Engineer: A strand tyrosine, touched by several binder side chains, marks this site on the target, a transposase IS200-like domain-containing protein from Eubacteriales.

The target sequence is: MSGAELPRRKRMRLPNYDYGTAGYYLVTVCTQDNRCVLGTVVGAGLARPELSPVGQMVREEAARLPERFPHVAVDKYVIMPNHVHAILRLSASSAPTASLPEILGAFKSLTTRRWNQVRGVMGERLWQRSYYDHVIGNQEDYLRIWQYIEENPAKWREDRYYQPW

The starting design, an 82-residue minibinder, is: SEEANRALREIVFKVDMKIEPSPEEQERGKEMVREIARGTGDEEQVRAIEEALAAPPEDRKRLLRALMKLLNKLAEIEEEER

Co-folded model of the target and the binder:
């Protein structure tokens, strides 16, 4: 069941982002050459994309981020045919913990390895080298980003990442 | 530089989110993107960025793709330095 507690009138308490790596982040990773290998969008955007087998694997690994990095929570995400958007919440910790670049690097590496293993191939890249992230500094930004992610499937053909294949 | 990388990522975010900057912010952002592209030493990156910045504002795909290519180029440069 979706854990979507909509942040309409809710006062969100963002973690203290000025110490360590704690805070809320929008992250985006894109597939190599923007190829639509993760799935398709069906039903004119009423809900989620229809995920390919590799898209399903990517969803599984996104859901496992908190297991691999206990200081990470995934508040919202979408897996589009050629990119992933997510709101990640990083908690403060007194122990050494993975930074955002390390978390995303591990995610990219693991999903690429699984993708190549299934195909019997070595050394092919699932994702572009870069990613981008944005520190979510207030509730207004959080709500705007949440809505953007929620509406992404419905607006796929207008999306800046859109590619027919 | 780390600051250039972060600035570029913020510009990508604003394009992605359809956040309209003020005219002054827009011109500063365009100049910053040009400077970053020139700093790569890659003439194709400079040309691609100039073409994307000159395109109509409604052609956001072209701009986003050019900006993402620039981010990828910066990542390549960092890998080569390792």
């Amino acid at each position: 069941m979706s854990g979507a507690e909509l942040p309409r009138r809710k006062r969100m308490r963002l973690p203290n982002y000025d110490y360590g790596t704690a805070g809320y982040y929008l992250v985006t990773v894109c597939t190599q050459d923007n190829r639509c290998v993760l799935g398709t969008v069906v039903g004119a955007g009423l809900a989620r994309p229809e995920l390919s087998p590799v898209g399903q694997m990517v969803r599984e690994e996104a859901a496992r981020l908190p297991e691999r990095f206990p200081h990470v929570a995934v508040d919202k995400y979408v897996i589009m045919p050629n990119h992933v958007h997510a709101i990640l919440r990083l908690s403060a910790s007194s122990a050494p913990t993975a930074s955002l670049p390390e978390i995303l690097g591990a995610f990219k590496s693991l999903t690429t390895r699984r993708w190549n293993q299934v195909r019997g191939v070595m050394g092919e890249r699932l994702w572009q080298r870069s990613y981008y992230d944005h520190v979510i500094g207030n509730q207004e930004d959080y709500l705007r980003i949440w809505q953007y992610i929620e509406e992404n499937p419905a607006k796929w053909r207008e999306d800046r990442y859109y590619q027919p294949w | 530089s780390e600051e250039a990388n972060r600035a570029l990522r913020e510009i990508v975010f604003k394009v992605d989110m359809k956040i309209e900057p003020s005219p002054e912010e827009q011109e500063r952002g365009k100049e910053m993107v040009r400077e970053i592209a020139r700093g790569t030493g890659d003439e194709e990156q400079v040309r691609a960025i100039e073409e994307a910045l000159a395109a109509p504002p409604e052609d956001r795909k072209r701009l986003l793709r050019a900006l993402m290519k620039l981010l990828n180029k910066l990542a390549e440069i960092e890998e080569e330095e390792r």

How do they meet?

Analyst: Binder helix 1 lies against that tyrosine, target Tyr132, while helix 4 meets the target loops around Arg129 and Arg160. Every structure and outcome here is computed, with no experimental confirmation.

Engineer: Are the binder edits Arg9 to Ser and Arg65 to Asp together likely to make it stickier?

Analyst: Yes, it is predicted to be far stickier, and this mutant becomes the current lead. In helix 1, Ser9 hydrogen-bonds to the backbone of target Asp133, and binder Arg6 takes over Arg9's salt bridge to that residue. In helix 4, Asp65 loses Arg65's hydrogen bond to the target Tyr162 backbone and only grazes target Arg160. Neither edit can take the credit alone.

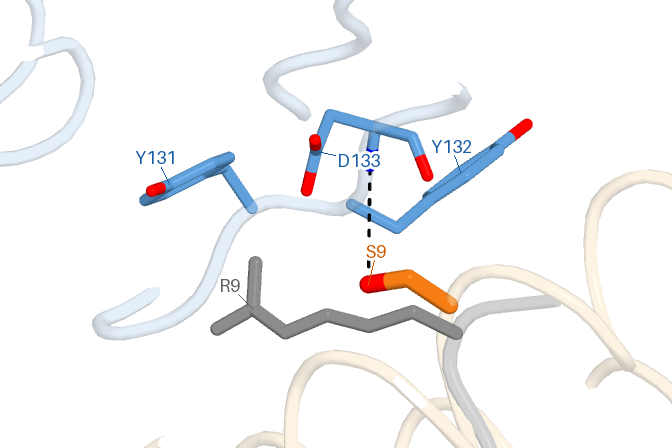
Arg9 to Ser, with the old side chain gray, the new one orange, and target Tyr131, Tyr132 and Asp133 blue. The close-ups each come from a single predicted structure, whose polar contacts are dashed; the text goes by what most predictions agree on, which may be fewer bonds.

Engineer: Where does Ser9 to Val with Phe13 to Asn stand against the current lead?

Analyst: Far behind in predicted binding, with no reliable placement on the target. In the lead, Phe13 of helix 1 nestles against target Leu26, His134 and Ile145. A small polar amide probably suits that largely nonpolar patch poorly, though Val9 may contribute.

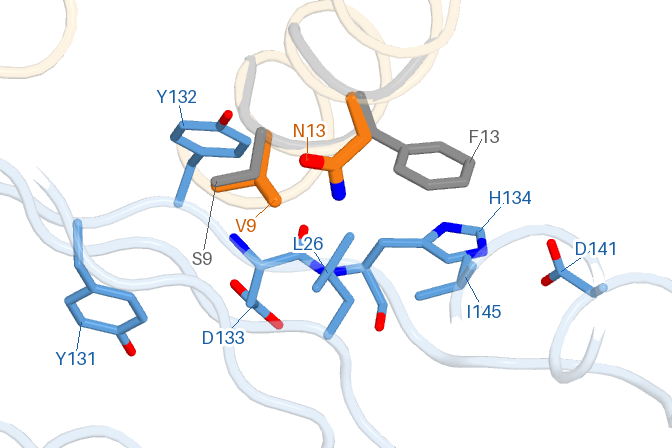
Phe13 to Asn and Ser9 to Val, overlaid on the lead's pose, near target Leu26, Tyr132, His134 and Ile145.

Engineer: Classify the effect of Glu79 to Asp on affinity: enhancing, neutral or detrimental?

Analyst: About neutral, as modelled. The shorter acid in helix 4 stops resting against target Arg129 but keeps the salt bridge, suggesting that the extra reach matters little. The lead keeps Glu79.

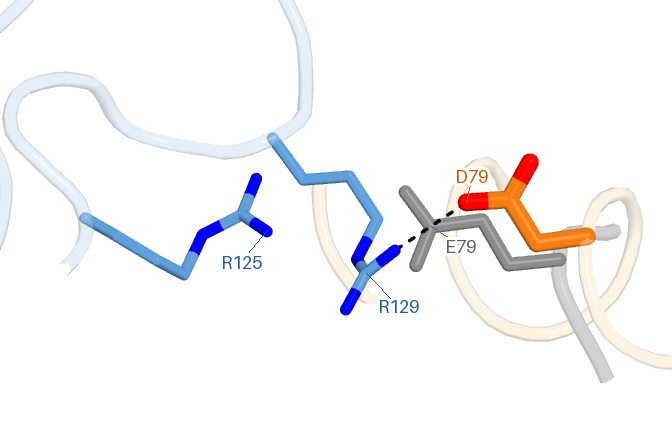
Glu79 to Asp beside target Arg125 and Arg129.

Engineer: Is Asn72 to Thr likely to make the binder stickier?

Analyst: No, it is expected to be far less sticky. From helix 4, Asn72 hydrogen-bonds to target Gln128 and to the side chain and backbone of target Ser130. Threonine keeps only the bond to the Ser130 side chain, probably because it is too short to span the loop.

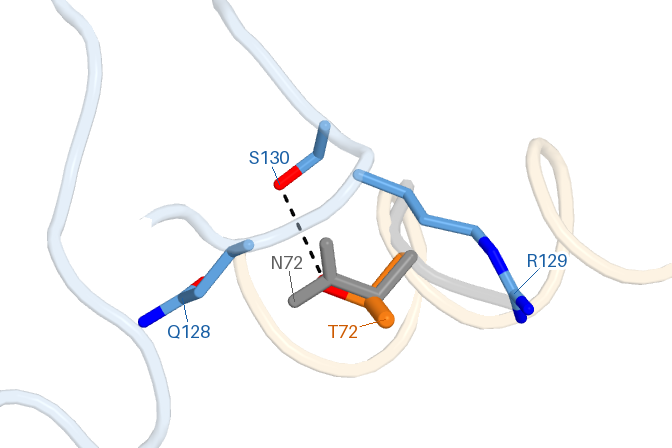
Asn72 to Thr beside target Gln128, Arg129 and Ser130.

Engineer: Where does the mutant with Ser9 to Gly and Met68 to Phe stand?

Analyst: About level with the current lead in predicted binding, so neither edit is kept. Gly9 scarcely reaches target Tyr132 and Asp133. Phe68, in helix 4, retains methionine's contact with Tyr132 and adds target Cys30 and Tyr161. A loss and a gain may cancel, or both edits may matter little.

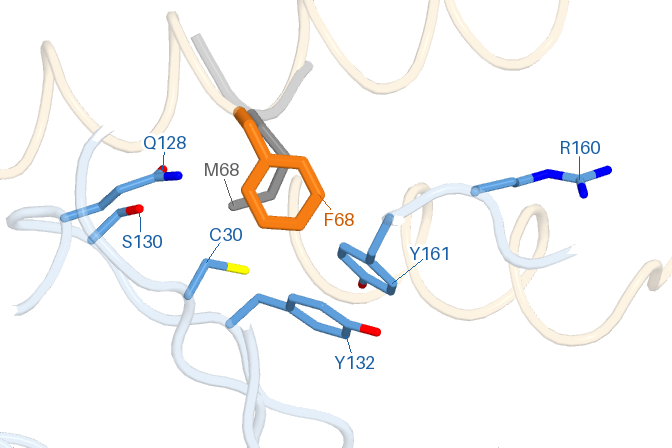
Met68 to Phe among target Cys30, Tyr132 and Tyr161.

Engineer: How would you classify Glu10 to Gln?

Analyst: Detrimental to computed affinity. Either side chain hydrogen-bonds from helix 1 to target His134, so the contacts do not explain the drop. A charged carboxylate may be a better partner for the histidine than a neutral amide.

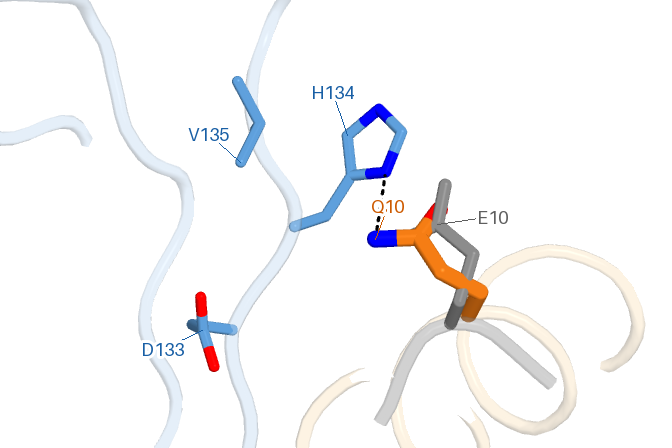
Glu10 to Gln beside target Asp133, His134 and Val135.

Engineer: Is Val12 to Tyr likely to tighten binding?

Analyst: No, binding is predicted to weaken. Val12 in helix 1 leans on target Tyr132. Tyrosine does too, and hydrogen-bonds to target Arg160, but the binder shifts. Although new contacts form elsewhere, binder Asp16 loses its hydrogen bond to Tyr132. The long, rigid ring may not fit the original arrangement.

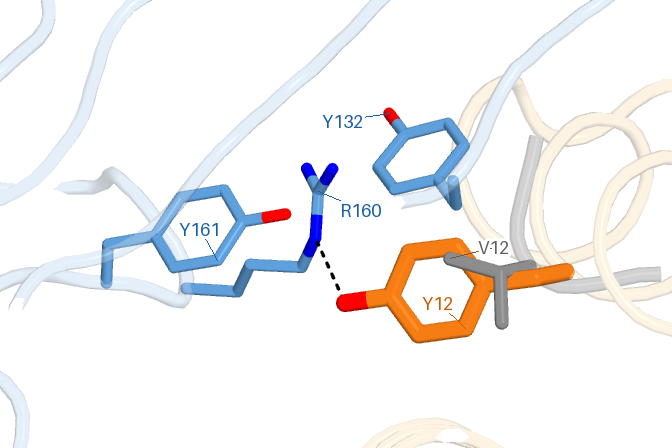
Val12 to Tyr near target Tyr132, Arg160 and Tyr161.

Engineer: Where does Asn72 to Tyr fall relative to the current lead?

Analyst: Far behind in the predictions, which settle on no trustworthy pose. A bulky ring probably cannot reproduce the compact amide's hydrogen bonds to target Gln128 and Ser130.

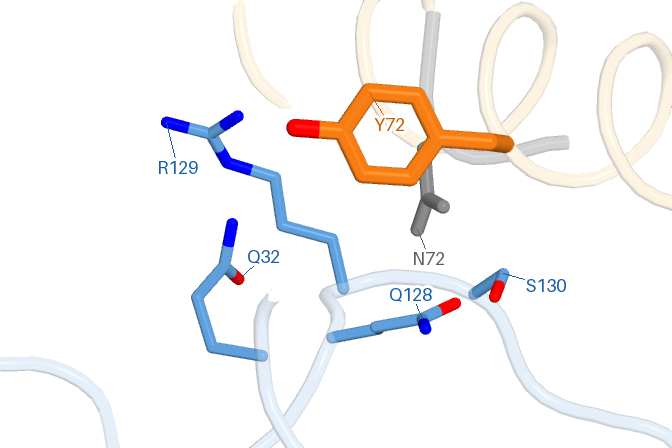
Asn72 to Tyr near target Gln32, Gln128, Arg129 and Ser130.

Engineer: Is Ser9 to Phe with Leu64 to Asp enhancing, neutral or detrimental?

Analyst: Strongly detrimental, as modelled, and the binder's position becomes uncertain. In the lead, Ser9 sits against target Tyr132 and Asp133, where phenylalanine might crowd the strand. Leu64 in helix 4 touches target Arg160 and hydrogen-bonds to it through the backbone. An acid near that arginine sounds attractive, but its own effect cannot be separated here.

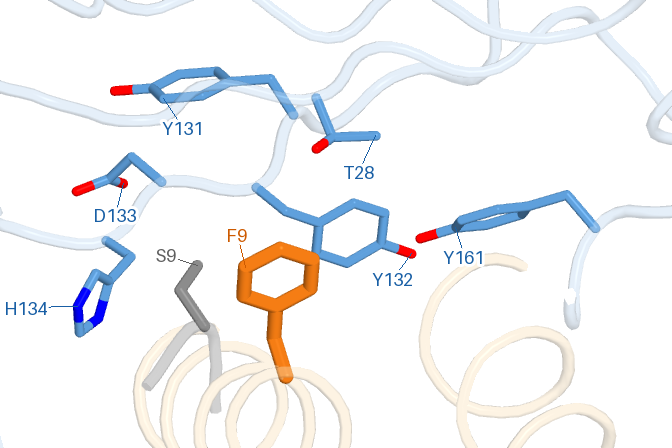
Ser9 to Phe beside target Tyr131, Tyr132 and Asp133.

Engineer: Are Phe13 to Trp and Asn72 to Tyr likely to make the binder stickier?

Analyst: No, this mutant is predicted to be far less sticky, with no dependable pose. Tyr72 alone already does that, so we learn little about whether tryptophan fits phenylalanine's place against target Leu26, His134 and Ile145.

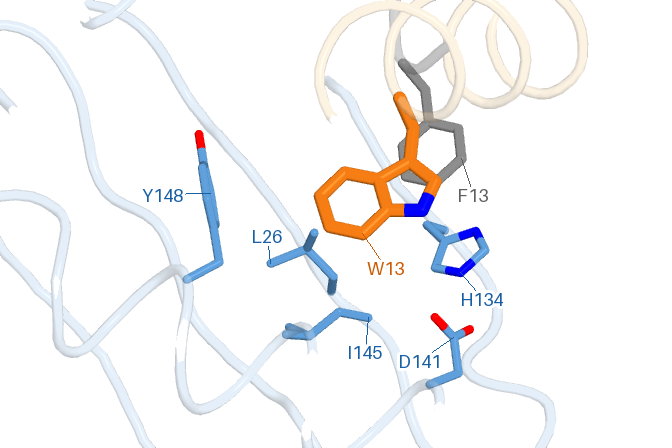
Phe13 to Trp among target Leu26, His134, Ile145 and Tyr148.

Engineer: Where does Met68 to Leu with Ala75 to Leu stand?

Analyst: Far behind the current lead in computed binding. Both helix 4 positions keep their partners, target Tyr132 for residue 68 and target Arg129 and Ser130 for residue 75, so the contacts leave this unexplained. Branched leucine might fit awkwardly at either place.

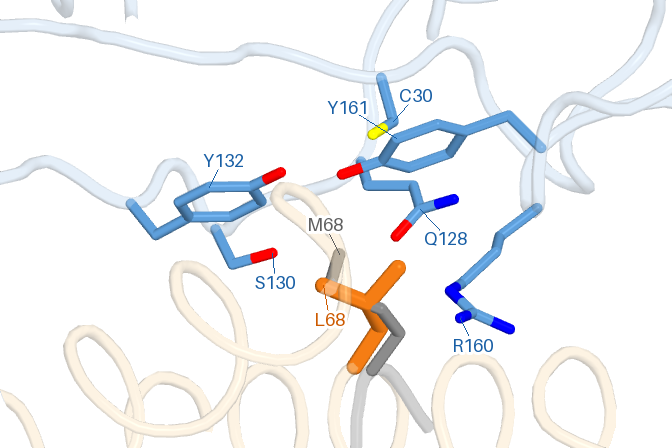
Met68 to Leu near target Cys30, Ser130 and Tyr132.

Engineer: Classify the effect of Asn72 to Glu.

Analyst: Roughly neutral for predicted affinity, and Asn72 stays. Glutamate gives up the hydrogen bond to target Gln128 but keeps those to Ser130, and it engages target Arg129 through a salt bridge and a hydrogen bond to its backbone. A slender polar side chain that reaches this loop's backbone seems to be enough.

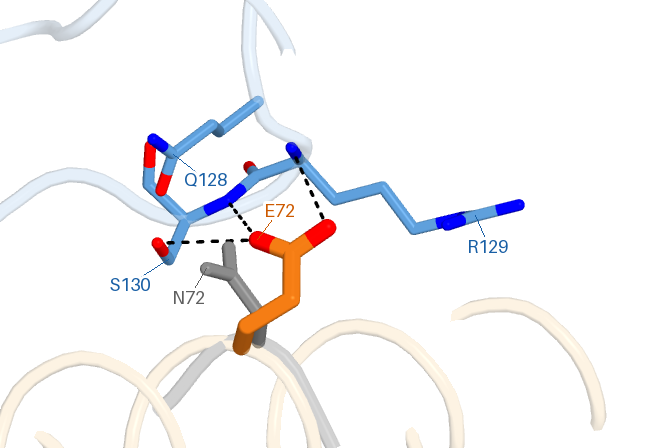
Asn72 to Glu beside target Gln128, Arg129 and Ser130.

Engineer: Is Val12 to Leu likely to make the binder stickier?

Analyst: Yes, far stickier by prediction, and this mutant becomes the current lead. Leucine still rests on target Tyr132, while binder Asp16 now presses against that ring and binder Leu71 meets target Ser130. A little more nonpolar reach may seat both helices better, without the displacement seen with tyrosine.

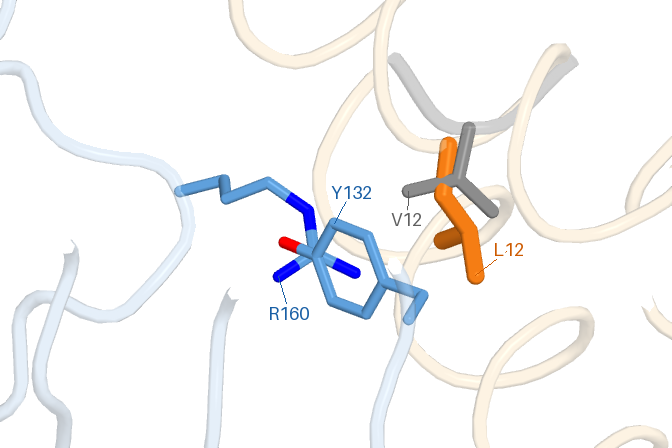
Val12 to Leu beside target Tyr132 and Arg160.

Engineer: Where does Leu64 to Gly stand against that lead?

Analyst: Ahead in modelled binding, so the current lead now carries Gly64 too. Contact with target Arg160 nearly disappears, while binder Met68 gains contact with target Ser130. Glycine usually costs helix stability, but removing bulk here may let helix 4 settle more favorably.

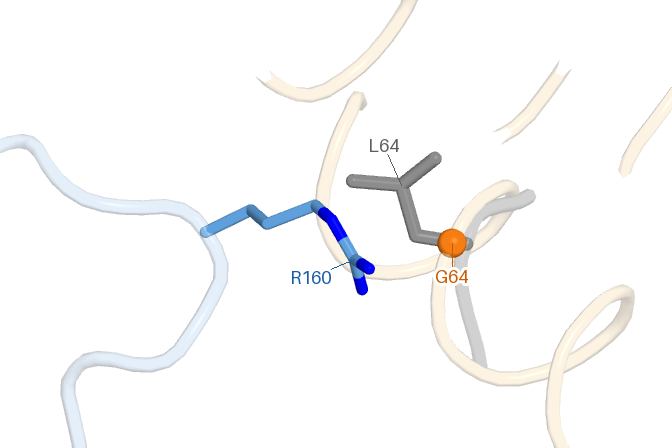
Leu64 to Gly beside target Arg160.

Engineer: Is Met68 to Ser enhancing, neutral or detrimental?

Analyst: Detrimental to expected affinity. Methionine lies across target Gln128, Ser130 and Tyr132, whereas serine just brushes Ser130 and Arg160. Binder Asp16 trades its packing against Tyr132 for contact with target Tyr161, and Gly64 gains a backbone hydrogen bond to Arg160. These apparently do not replace the long nonpolar side chain.

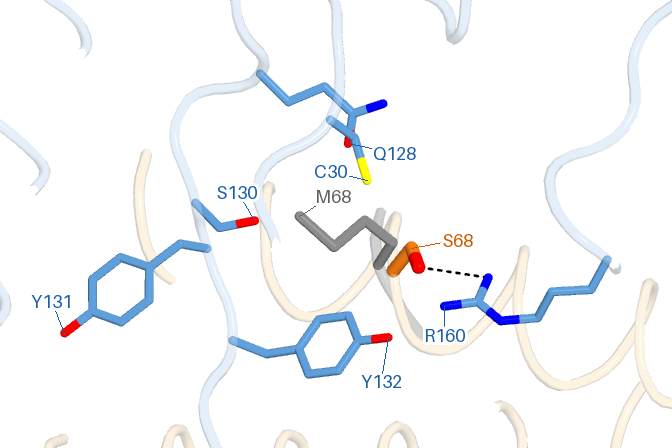
Met68 to Ser near target Gln128, Ser130, Tyr132 and Arg160.

Engineer: Is Glu10 to Ile likely to strengthen binding?

Analyst: No, predicted binding is much weaker. Isoleucine cannot hydrogen-bond to target His134 and finds no lasting partner. Binder Arg6 also loses its hold on target Asp133, and binder Met68 leaves target Gln128. Glu10 may therefore help steady contacts beyond its own.

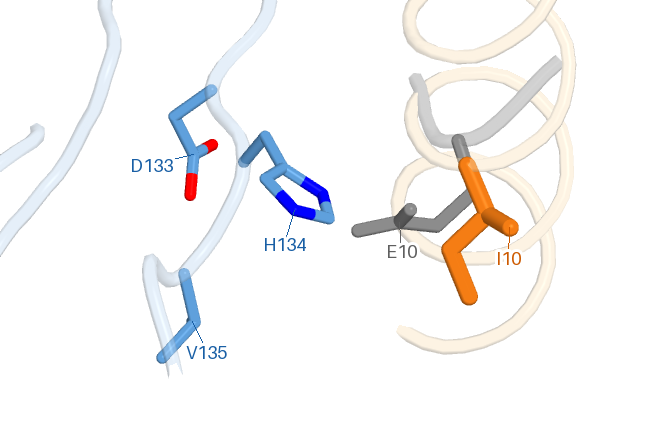
Glu10 to Ile beside target Asp133, His134 and Val135.

Engineer: How does Ser9 to Arg with Ala75 to Gln compare with the current lead?

Analyst: It falls behind in computed binding. Arg9 keeps serine's contact with target Tyr132 and adds a salt bridge to Asp133, Gln75 touches target Arg129 as alanine does, and binder Asp16 gains target Tyr161. The contacts do not account for the decline, and either edit could be responsible.

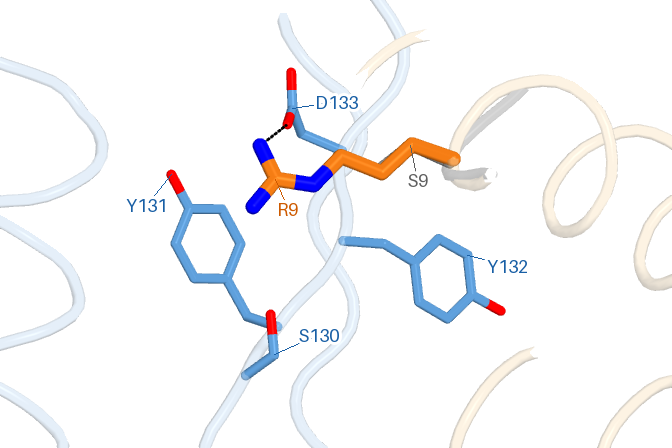
Ser9 to Arg near target Tyr131, Tyr132 and Asp133.

Engineer: How would you classify Phe13 to Glu with Glu76 to Tyr?

Analyst: Strongly detrimental in the predictions, with no convincing bound arrangement. Glu13 would bring a charge against target Leu26 and Ile145, which is probably costly. Tyr76 also removes a helix 4 acid that lies against target Arg129, so the cause is not isolated.

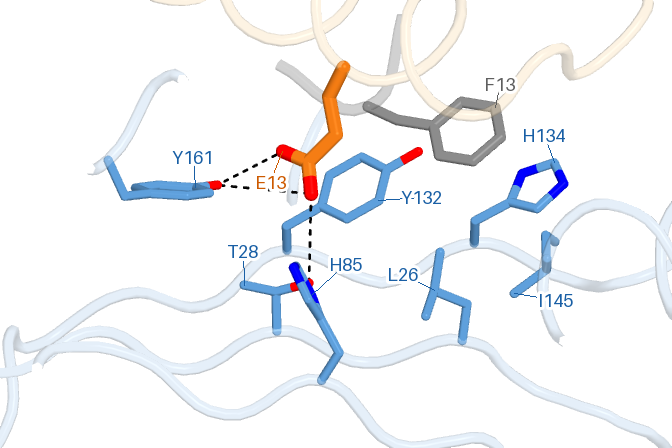
Phe13 to Glu among target Leu26, His85, His134 and Ile145.

Engineer: Which design ranks best overall?

Analyst: The one carrying Arg9 to Ser, Val12 to Leu, Leu64 to Gly and Arg65 to Asp. It is predicted to bind far better than the start, with a confidently modelled interface.

Its sequence is: SEEANRALSEILFKVDMKIEPSPEEQERGKEMVREIARGTGDEEQVRAIEEALAAPPEDRKRLGDALMKLLNKLAEIEEEER

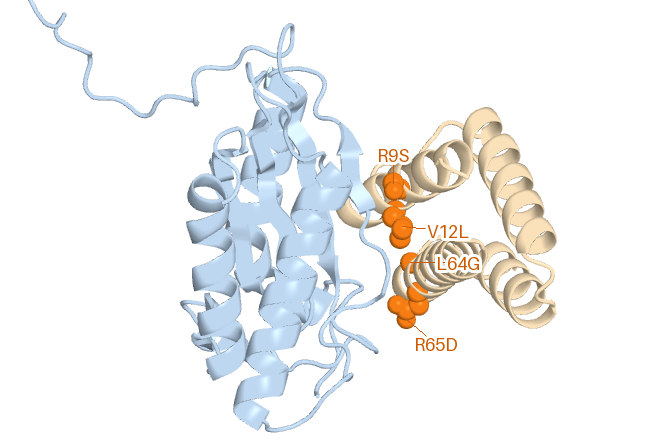
The whole final complex, with the target pale blue, the binder pale orange and side chains that differ from the start as orange spheres.

Engineer: What does this target want from a binder?

Analyst: The predictions favor nonpolar packing around target Tyr132, flanked by polar contacts. On binder helix 1, that means leucine at 12 against the tyrosine and glutamate at 10 for target His134. The best design also has Ser9 beside the strand, Arg6 paired with target Asp133, Asp16 bonded to target Tyr132 and Arg160, and Phe13 and Met17 covering the patch around target Ile145.

On helix 4, they favor glycine over leucine at 64, methionine over serine at 68, and asparagine or glutamate at 72 for the target loop from Gln128 to Ser130. Either acid at 79 serves target Arg129.

They disfavor tyrosine at 12 or 72, threonine at 72, and glutamine or isoleucine at 10. Replacing binder Phe13 or enlarging Ser9 or Ala75 also looks risky, though that evidence comes from paired edits.